Interviewer: The target is a chemoreceptor zinc-binding domain-containing protein from Gammaproteobacteria.

Target sequence: MLNRGRGAGEGVACGESEQLNFLEAIEAHVRWKIRLEAYIAGTSEEQLNAEVICKDDQCVLGKWIYGPGGVKYGELHKFVDLKDTHTHFHTSAGNVVRLVDGGDVDGARELLCKGEYAKLSHRIKAKLARLSLQLDED

Starting minibinder: SKKEEYRRFKEKYAKRFRKLMLKKKEEDGMSEGEFDEMVEDFGDVLVGFRRALEKKGIELSEEEKFFEAMKLFL

Backbone model:
């Protein structure tokens, strides 16, 4: 009763709560694609840094994984699997930025839309769904 | 059971998604393994969204409209 309202208001970000907020995590990852698309197109005012982008512990999901999620669920196979996939997702995001900075805009677009980034993006969403379902059964 | 309900839901719409995506598989030069993974992943995300809505008290009453919306989102 009280926690339902507090869950929505307190610990708003996924990374601050022991509970995995599936929809919030998915939304955050959709925003990553939009951000990278704008960077590729040259319509972003951001100067992205691939070394920062590739870090998997700065985003909302990453803060949860390395924070309260890891404390509570770190030994679950599906959690470890999600963590590994999330690391590779950030690596691929960093690689998109490196391609743009190196002048290979077409290669960056390919990686984002058809390559490893695209595959990991779909995979991370599926692993979030699988983990979320498992946590609800417990 | 709810678990069985989700399994049937996934099976129905993953099969349909697979059929719709055959052209993209060919255009992108996707291996059969990669395509199978994409279809499986889509199905699990679809179940995940349905489950998240049900936790908020929103029952899925129009599966076809939900499927169409999820195709655009994913």
């Amino acid at each position: 009763m009280l926690n339902r309202g507090r869950g929505a208001g307190e610990g708003v970000a996924c990374g601050e709560s022991e509970q995995l907020n599936f929809l919030e995590a998915i939304e955050a990852h959709v925003r990553w694609k939009i951000r990278l698309e704008a960077y590729i197109a040259g319509t972003s005012e951001e100067q992205l840094n691939a070394e920062v982008i590739c870090k998997d512990d700065q985003c909302v999901l990453g803060k949860w994984i390395y924070g309260p999620g890891g404390v509570k669920y770190g030994e679950l196979h599906k959690f470890v699997d999600l963590k590994d996939t999330h690391t590779h997702f950030h690596t691929s995001a960093g690689n998109v930025v490196r391609l743009v900075d190196g002048g290979d805009v077409d290669g960056a677009r390919e990686l984002l839309c058809k390559g490893e980034y695209a595959k990991l993006s779909h995979r991370i969403k599926a692993k979030l769904a699988r983990l979320s379902l498992q946590l609800d059964e417990d | 059971s709810k678990k069985e309900e989700y399994r049937r839901f996934k099976e129905k719409y993953a099969k349909r998604f697979r059929k719709l995506m055959l052209k993209k598989k060919e255009e992108d030069g996707m291996s059969e393994g990669e395509f199978d993974e994409m279809v499986e992943d889509f199905g699990d995300v679809l179940v995940g969204f349905r489950r998240a809505l049900e936790k908020k008290g929103i029952e899925l009453s129009e599966e076809e409209k939900f499927f169409e919306a999820m195709k655009l989102f994913l």

Designer: Every structure and outcome here is a computed prediction, unchecked by experiment.

Interviewer: Does p.Glu34Ser make the binder bind the target better?

Designer: No, predicted binding stays about the same. Glu34, in the binder's second helix, forms a salt bridge with target Lys119, while serine makes no lasting contact. That bridge seems dispensable here, and the starting design remains the running best.

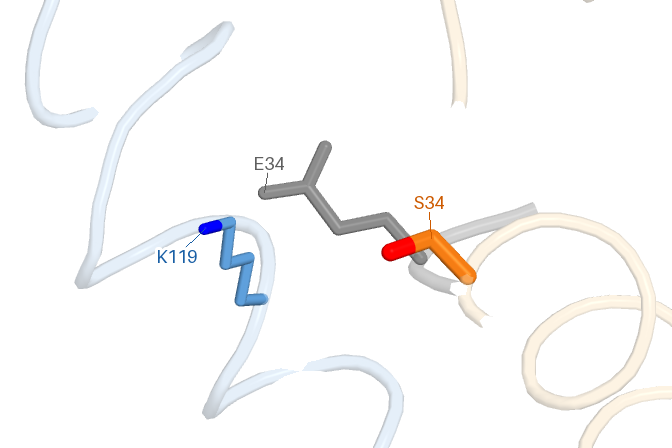
p.Glu34Ser near target Lys119, with the old side chain gray, the new one orange and target residues blue. Each close-up shows one of several predicted models, with close polar atoms joined by dashes; the text goes by what most predictions agree on, which may be fewer bonds.

Interviewer: Would p.Lys55Ala compromise the binder's hold?

Designer: Yes, the predicted hold weakens. Lys55, further along that helix, pairs with target Asp136. Alanine removes the positive charge, and the binder can no longer be placed reliably.

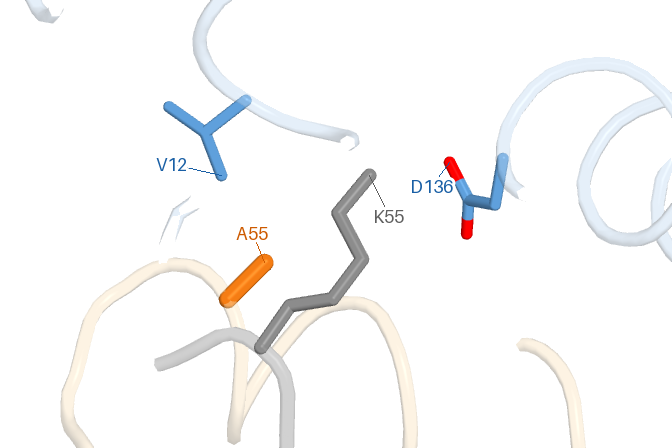
p.Lys55Ala with target Val12 and Asp136.

Interviewer: What happens to binding with p.Arg51Met?

Designer: It is predicted to weaken. Binder Arg51 lies against target Leu133 and Asp136, forming a salt bridge with the latter. Methionine is long but uncharged, and the binding position becomes uncertain, suggesting that the charge pairing matters.

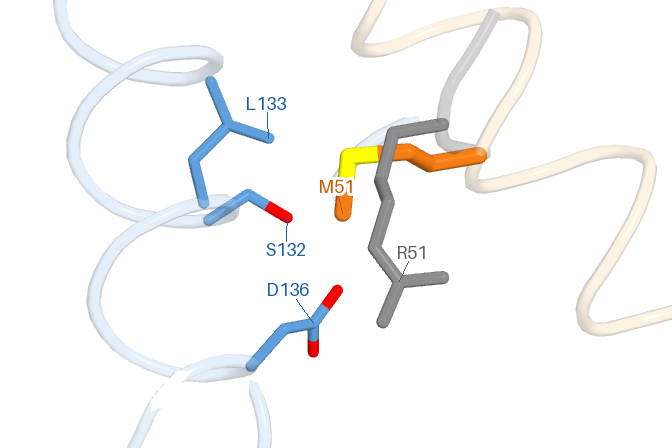
p.Arg51Met with target Ser132, Leu133 and Asp136.

Interviewer: Does p.Lys55Arg improve binding?

Designer: No, modelled binding is worse. Arginine keeps the charge that pairs with target Asp136, yet no dependable arrangement emerges. Since alanine also loses ground, this position may need lysine's shape as well as its charge.

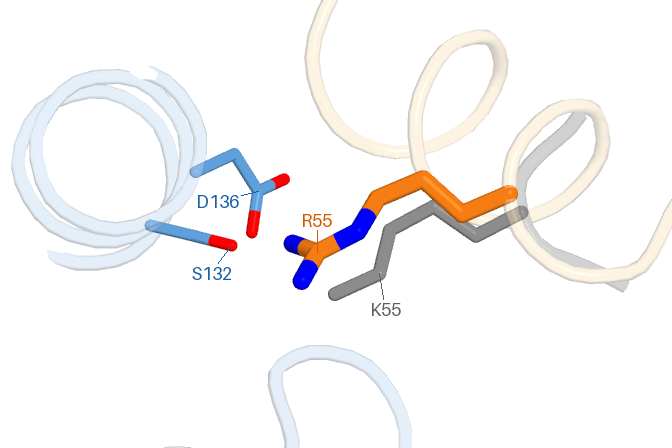
p.Lys55Arg laid onto the earlier pose, with target Ser132 and Asp136.

Interviewer: Would p.Lys3Asn loosen the hold?

Designer: Yes, the predicted hold is weaker. Lys3, in the binder's first helix, only grazes target Glu137, yet with asparagine the placement is unreliable. Lost charge attraction could contribute, but so faint a contact explains little.

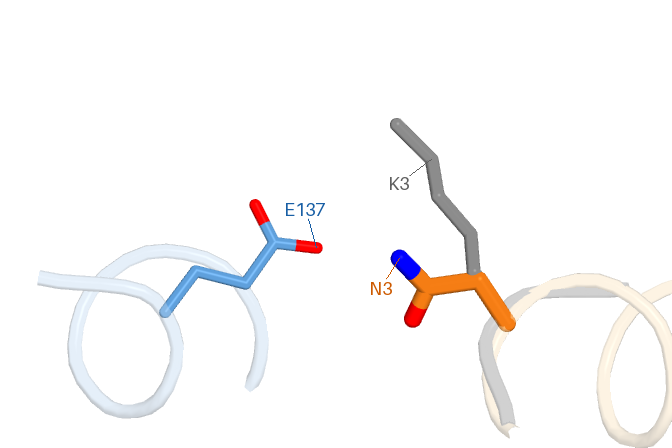
p.Lys3Asn laid onto the earlier pose, with target Glu137.

Interviewer: What if we go with p.Glu34Gln?

Designer: Predicted binding is roughly unchanged. Neutral glutamine gives up the bridge to target Lys119, as serine does, while binder Phe73 gains a backbone hydrogen bond to target Lys125. The mutation isn't kept.

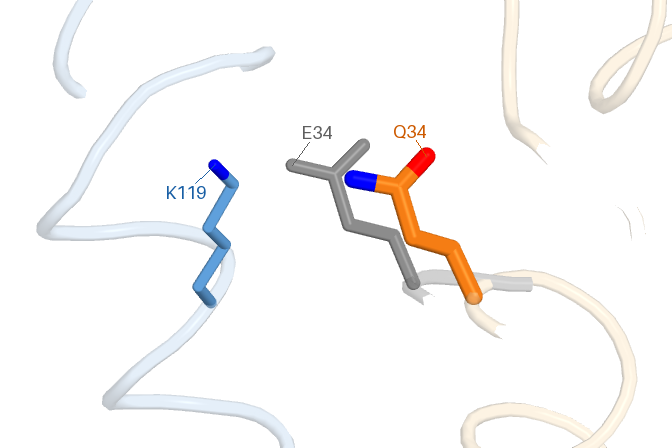
p.Glu34Gln near target Lys119.

Interviewer: Does p.Val47Ile strengthen binding?

Designer: No, it stays about level in the prediction. Either hydrophobic side chain rests against target Leu133 from the second helix. Binder Arg51 loses its packing against target Asp136, and the extra carbon brings no evident benefit. We still have the starting design.

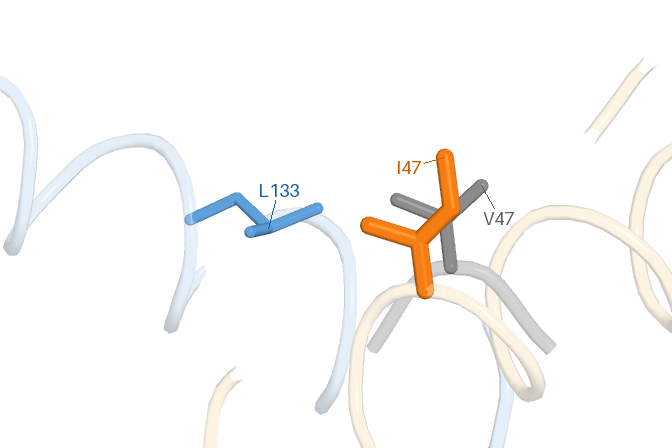
p.Val47Ile beside target Leu133.

Interviewer: Would p.Gly48Phe compromise the hold?

Designer: Unlikely; the hold is predicted to tighten. Gly48, in the second helix, merely brushes target Phe22 and Ala129. Phenylalanine nestles against both, plus Leu23, Ile26 and Ser132, probably filling a largely hydrophobic space that glycine leaves empty.

The binder shifts: its Met38 meets target His122, its Phe49 leaves target Phe22, and its Arg51 stops packing against target Asp136 but keeps the salt bridge. This becomes the running best.

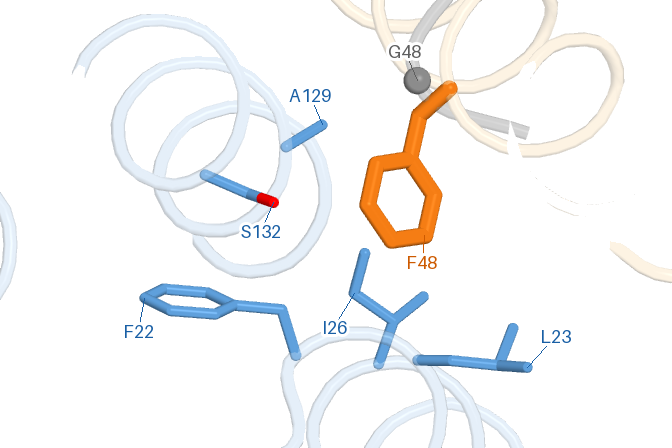
p.Gly48Phe among target Phe22, Leu23, Ile26, Ala129 and Ser132.

Interviewer: What happens if we add p.Arg51Lys?

Designer: Predicted binding gets weaker. Lysine still touches target Leu133 but loses the bridge to Asp136. Arginine's longer reach and broader charged tip may be what make that pairing possible.

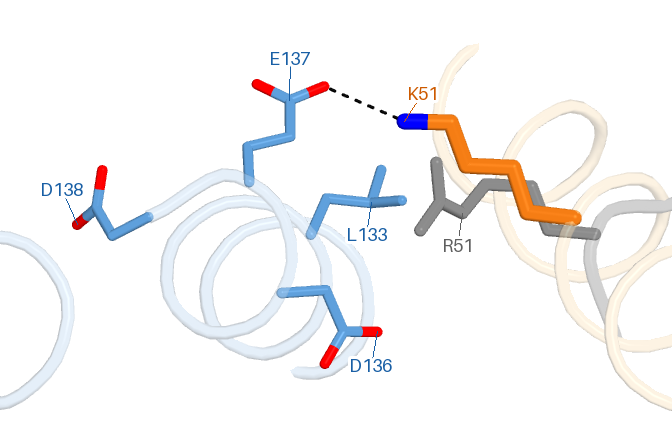
p.Arg51Lys with target Leu133, Asp136, Glu137 and Asp138.

Interviewer: Does p.Phe48His help?

Designer: No, predicted binding is far worse. Histidine puts a smaller, more polar ring where phenylalanine meets target Phe22, Leu23 and Ile26, and the binder finds no convincing placement. The patch appears to want a nonpolar partner.

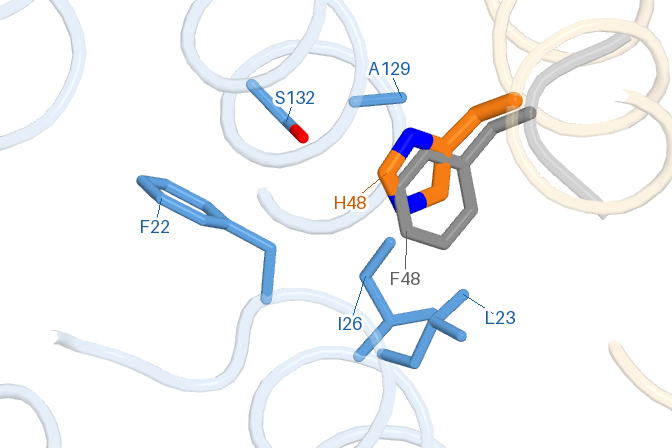
p.Phe48His with target Phe22, Leu23, Ile26, Ala129 and Ser132.

Interviewer: Would p.Arg16Glu weaken the hold?

Designer: Unlikely; the predicted hold tightens greatly. Neither residue at this first-helix position keeps in touch with the target, but the binder's third helix engages differently. Its Leu72 gains packing against target Ile26 and a backbone hydrogen bond to Lys125, and its Phe73 trades target Val30 for His122. Binder Phe49 releases target Leu23 and Ile26.

The charge reversal may alter how the binder's helices settle, or suit a target face rich in lysine and arginine, but the contacts don't establish why. It joins p.Gly48Phe in the running best.

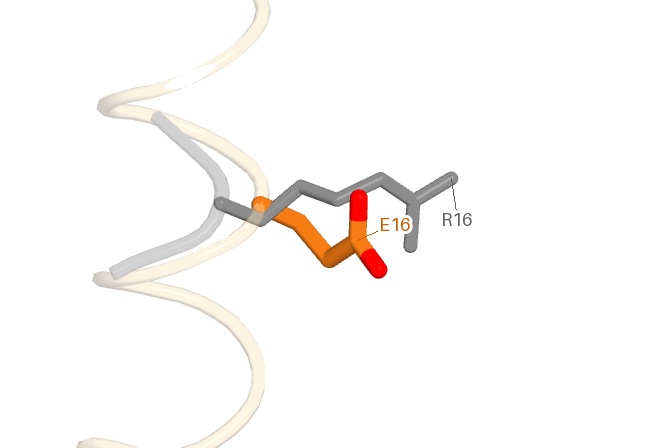
p.Arg16Glu, with no target residue near enough to draw.

Interviewer: What does p.Arg51Lys do on this background?

Designer: Predicted binding falls sharply. Lysine again keeps target Leu133 and loses Asp136, reinforcing the case for arginine. Binder Asp28 and Glu34 also release target Lys114 and Lys119, respectively, while binder Phe49 and Phe73 regain older contacts.

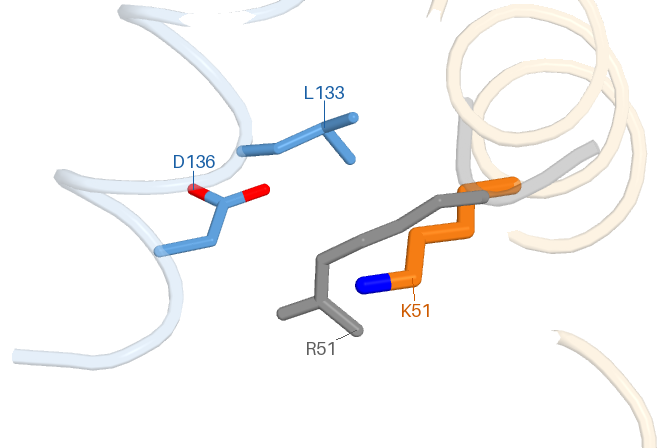
p.Arg51Lys with target Leu133 and Asp136.

Interviewer: Does p.Leu72Gln give better binding?

Designer: No, it is modelled as much worse. Binder Leu72 sits against target Leu23, Ile26 and Glu27, with its backbone bonded to Lys125. Glutamine loses all that and only skims target Val30. Presumably the hydrophobic side chain holds the backbone where that bond can form.

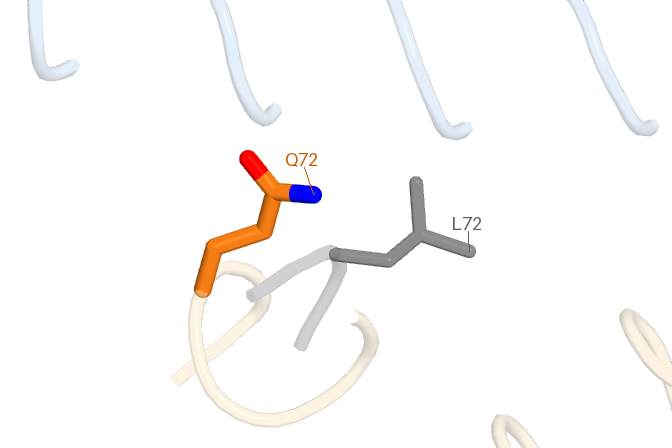
p.Leu72Gln, with the old binder laid onto the new pose and no target residue near enough to draw.

Interviewer: Would reverting with p.Phe48Gly compromise the hold?

Designer: Yes, severely, in the prediction. Glycine gives up the ring's packing and just grazes target Phe22 and Ala129. Binder Phe49 returns to target Phe22, Leu23 and Ile26, while binder Leu72 loses Ile26 and its bond to Lys125. So Glu16 apparently cannot make up for losing Phe48.

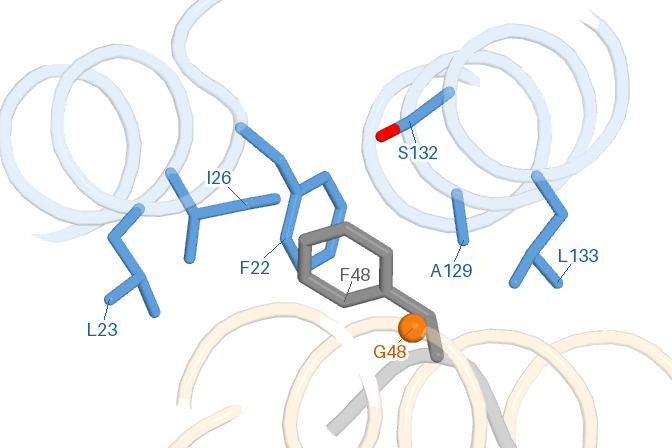
p.Phe48Gly with target Phe22, Leu23, Ile26, Ala129, Ser132 and Leu133.

Interviewer: What happens with p.Met38Phe?

Designer: Predicted binding gets much weaker. Both residues touch target His122 from the second helix, but the rigid ring may fit less readily than flexible methionine. Binder Leu72 again loses target Ile26 and Lys125, binder Asp28 leaves target Lys114, and binder Lys24 comes near the like-charged target Lys33.

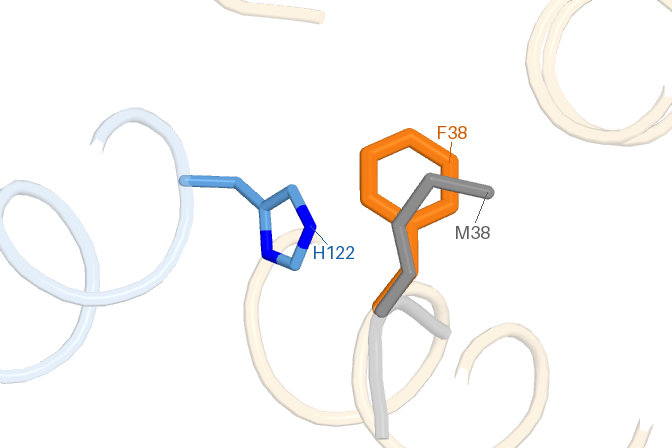
p.Met38Phe beside target His122.

Interviewer: Does p.Phe9Met improve binding?

Designer: No, predicted binding is far worse. Neither side chain has a persistent target contact from this first-helix position. Still, binder Leu74 loses its backbone hydrogen bond to target Lys33, and binder Glu34 its packing against target Lys119. Phe9 may support the binder's fold, though the contacts leave that open.

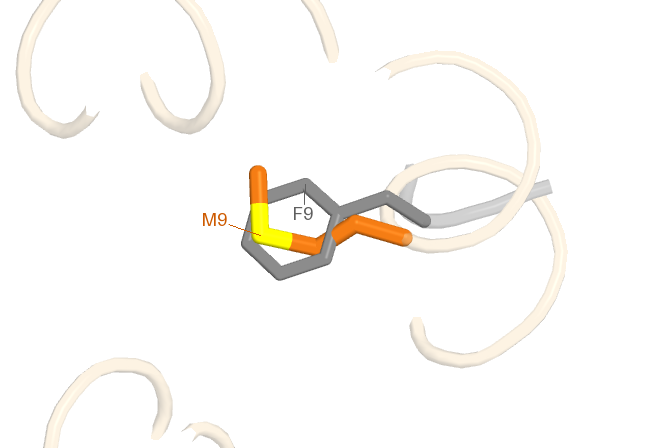
p.Phe9Met, with no target residue near enough to draw.

Interviewer: Which design is best overall?

Designer: The one carrying p.Arg16Glu/p.Gly48Phe, which has a confidently modelled interface and is predicted to bind far better than the start.

Final sequence: SKKEEYRRFKEKYAKEFRKLMLKKKEEDGMSEGEFDEMVEDFGDVLVFFRRALEKKGIELSEEEKFFEAMKLFL

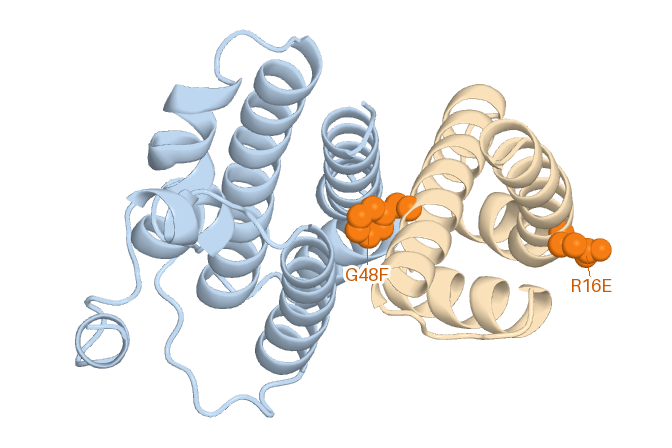
The whole final complex, with the target pale blue, the binder pale orange and the side chains that differ from the start as orange spheres.

Interviewer: What does this target want from a binder?

Designer: The predictions favor hydrophobic cover for the target's patch around Phe22, Leu23 and Ile26, supplied by binder Phe48 and Leu72. The binder's tail adds backbone hydrogen bonds to target Lys125 and Lys33, and flexible Met38 suits target His122.

Target Asp136 favors arginine at binder position 51 and lysine at 55, and swapping either for the other carries a predicted cost. Binder Glu37 pairs with target Arg123, and Asp41 and Asp44 with target Arg130, though no step probes those bridges. On the starting design, position 34 tolerates neutral polar residues and 47 accepts isoleucine.

Away from the main contacts, the predictions favor keeping binder Glu16, Phe9 and Lys3. They argue against glycine or histidine at 48, polar glutamine at 72 and a phenylalanine ring at 38.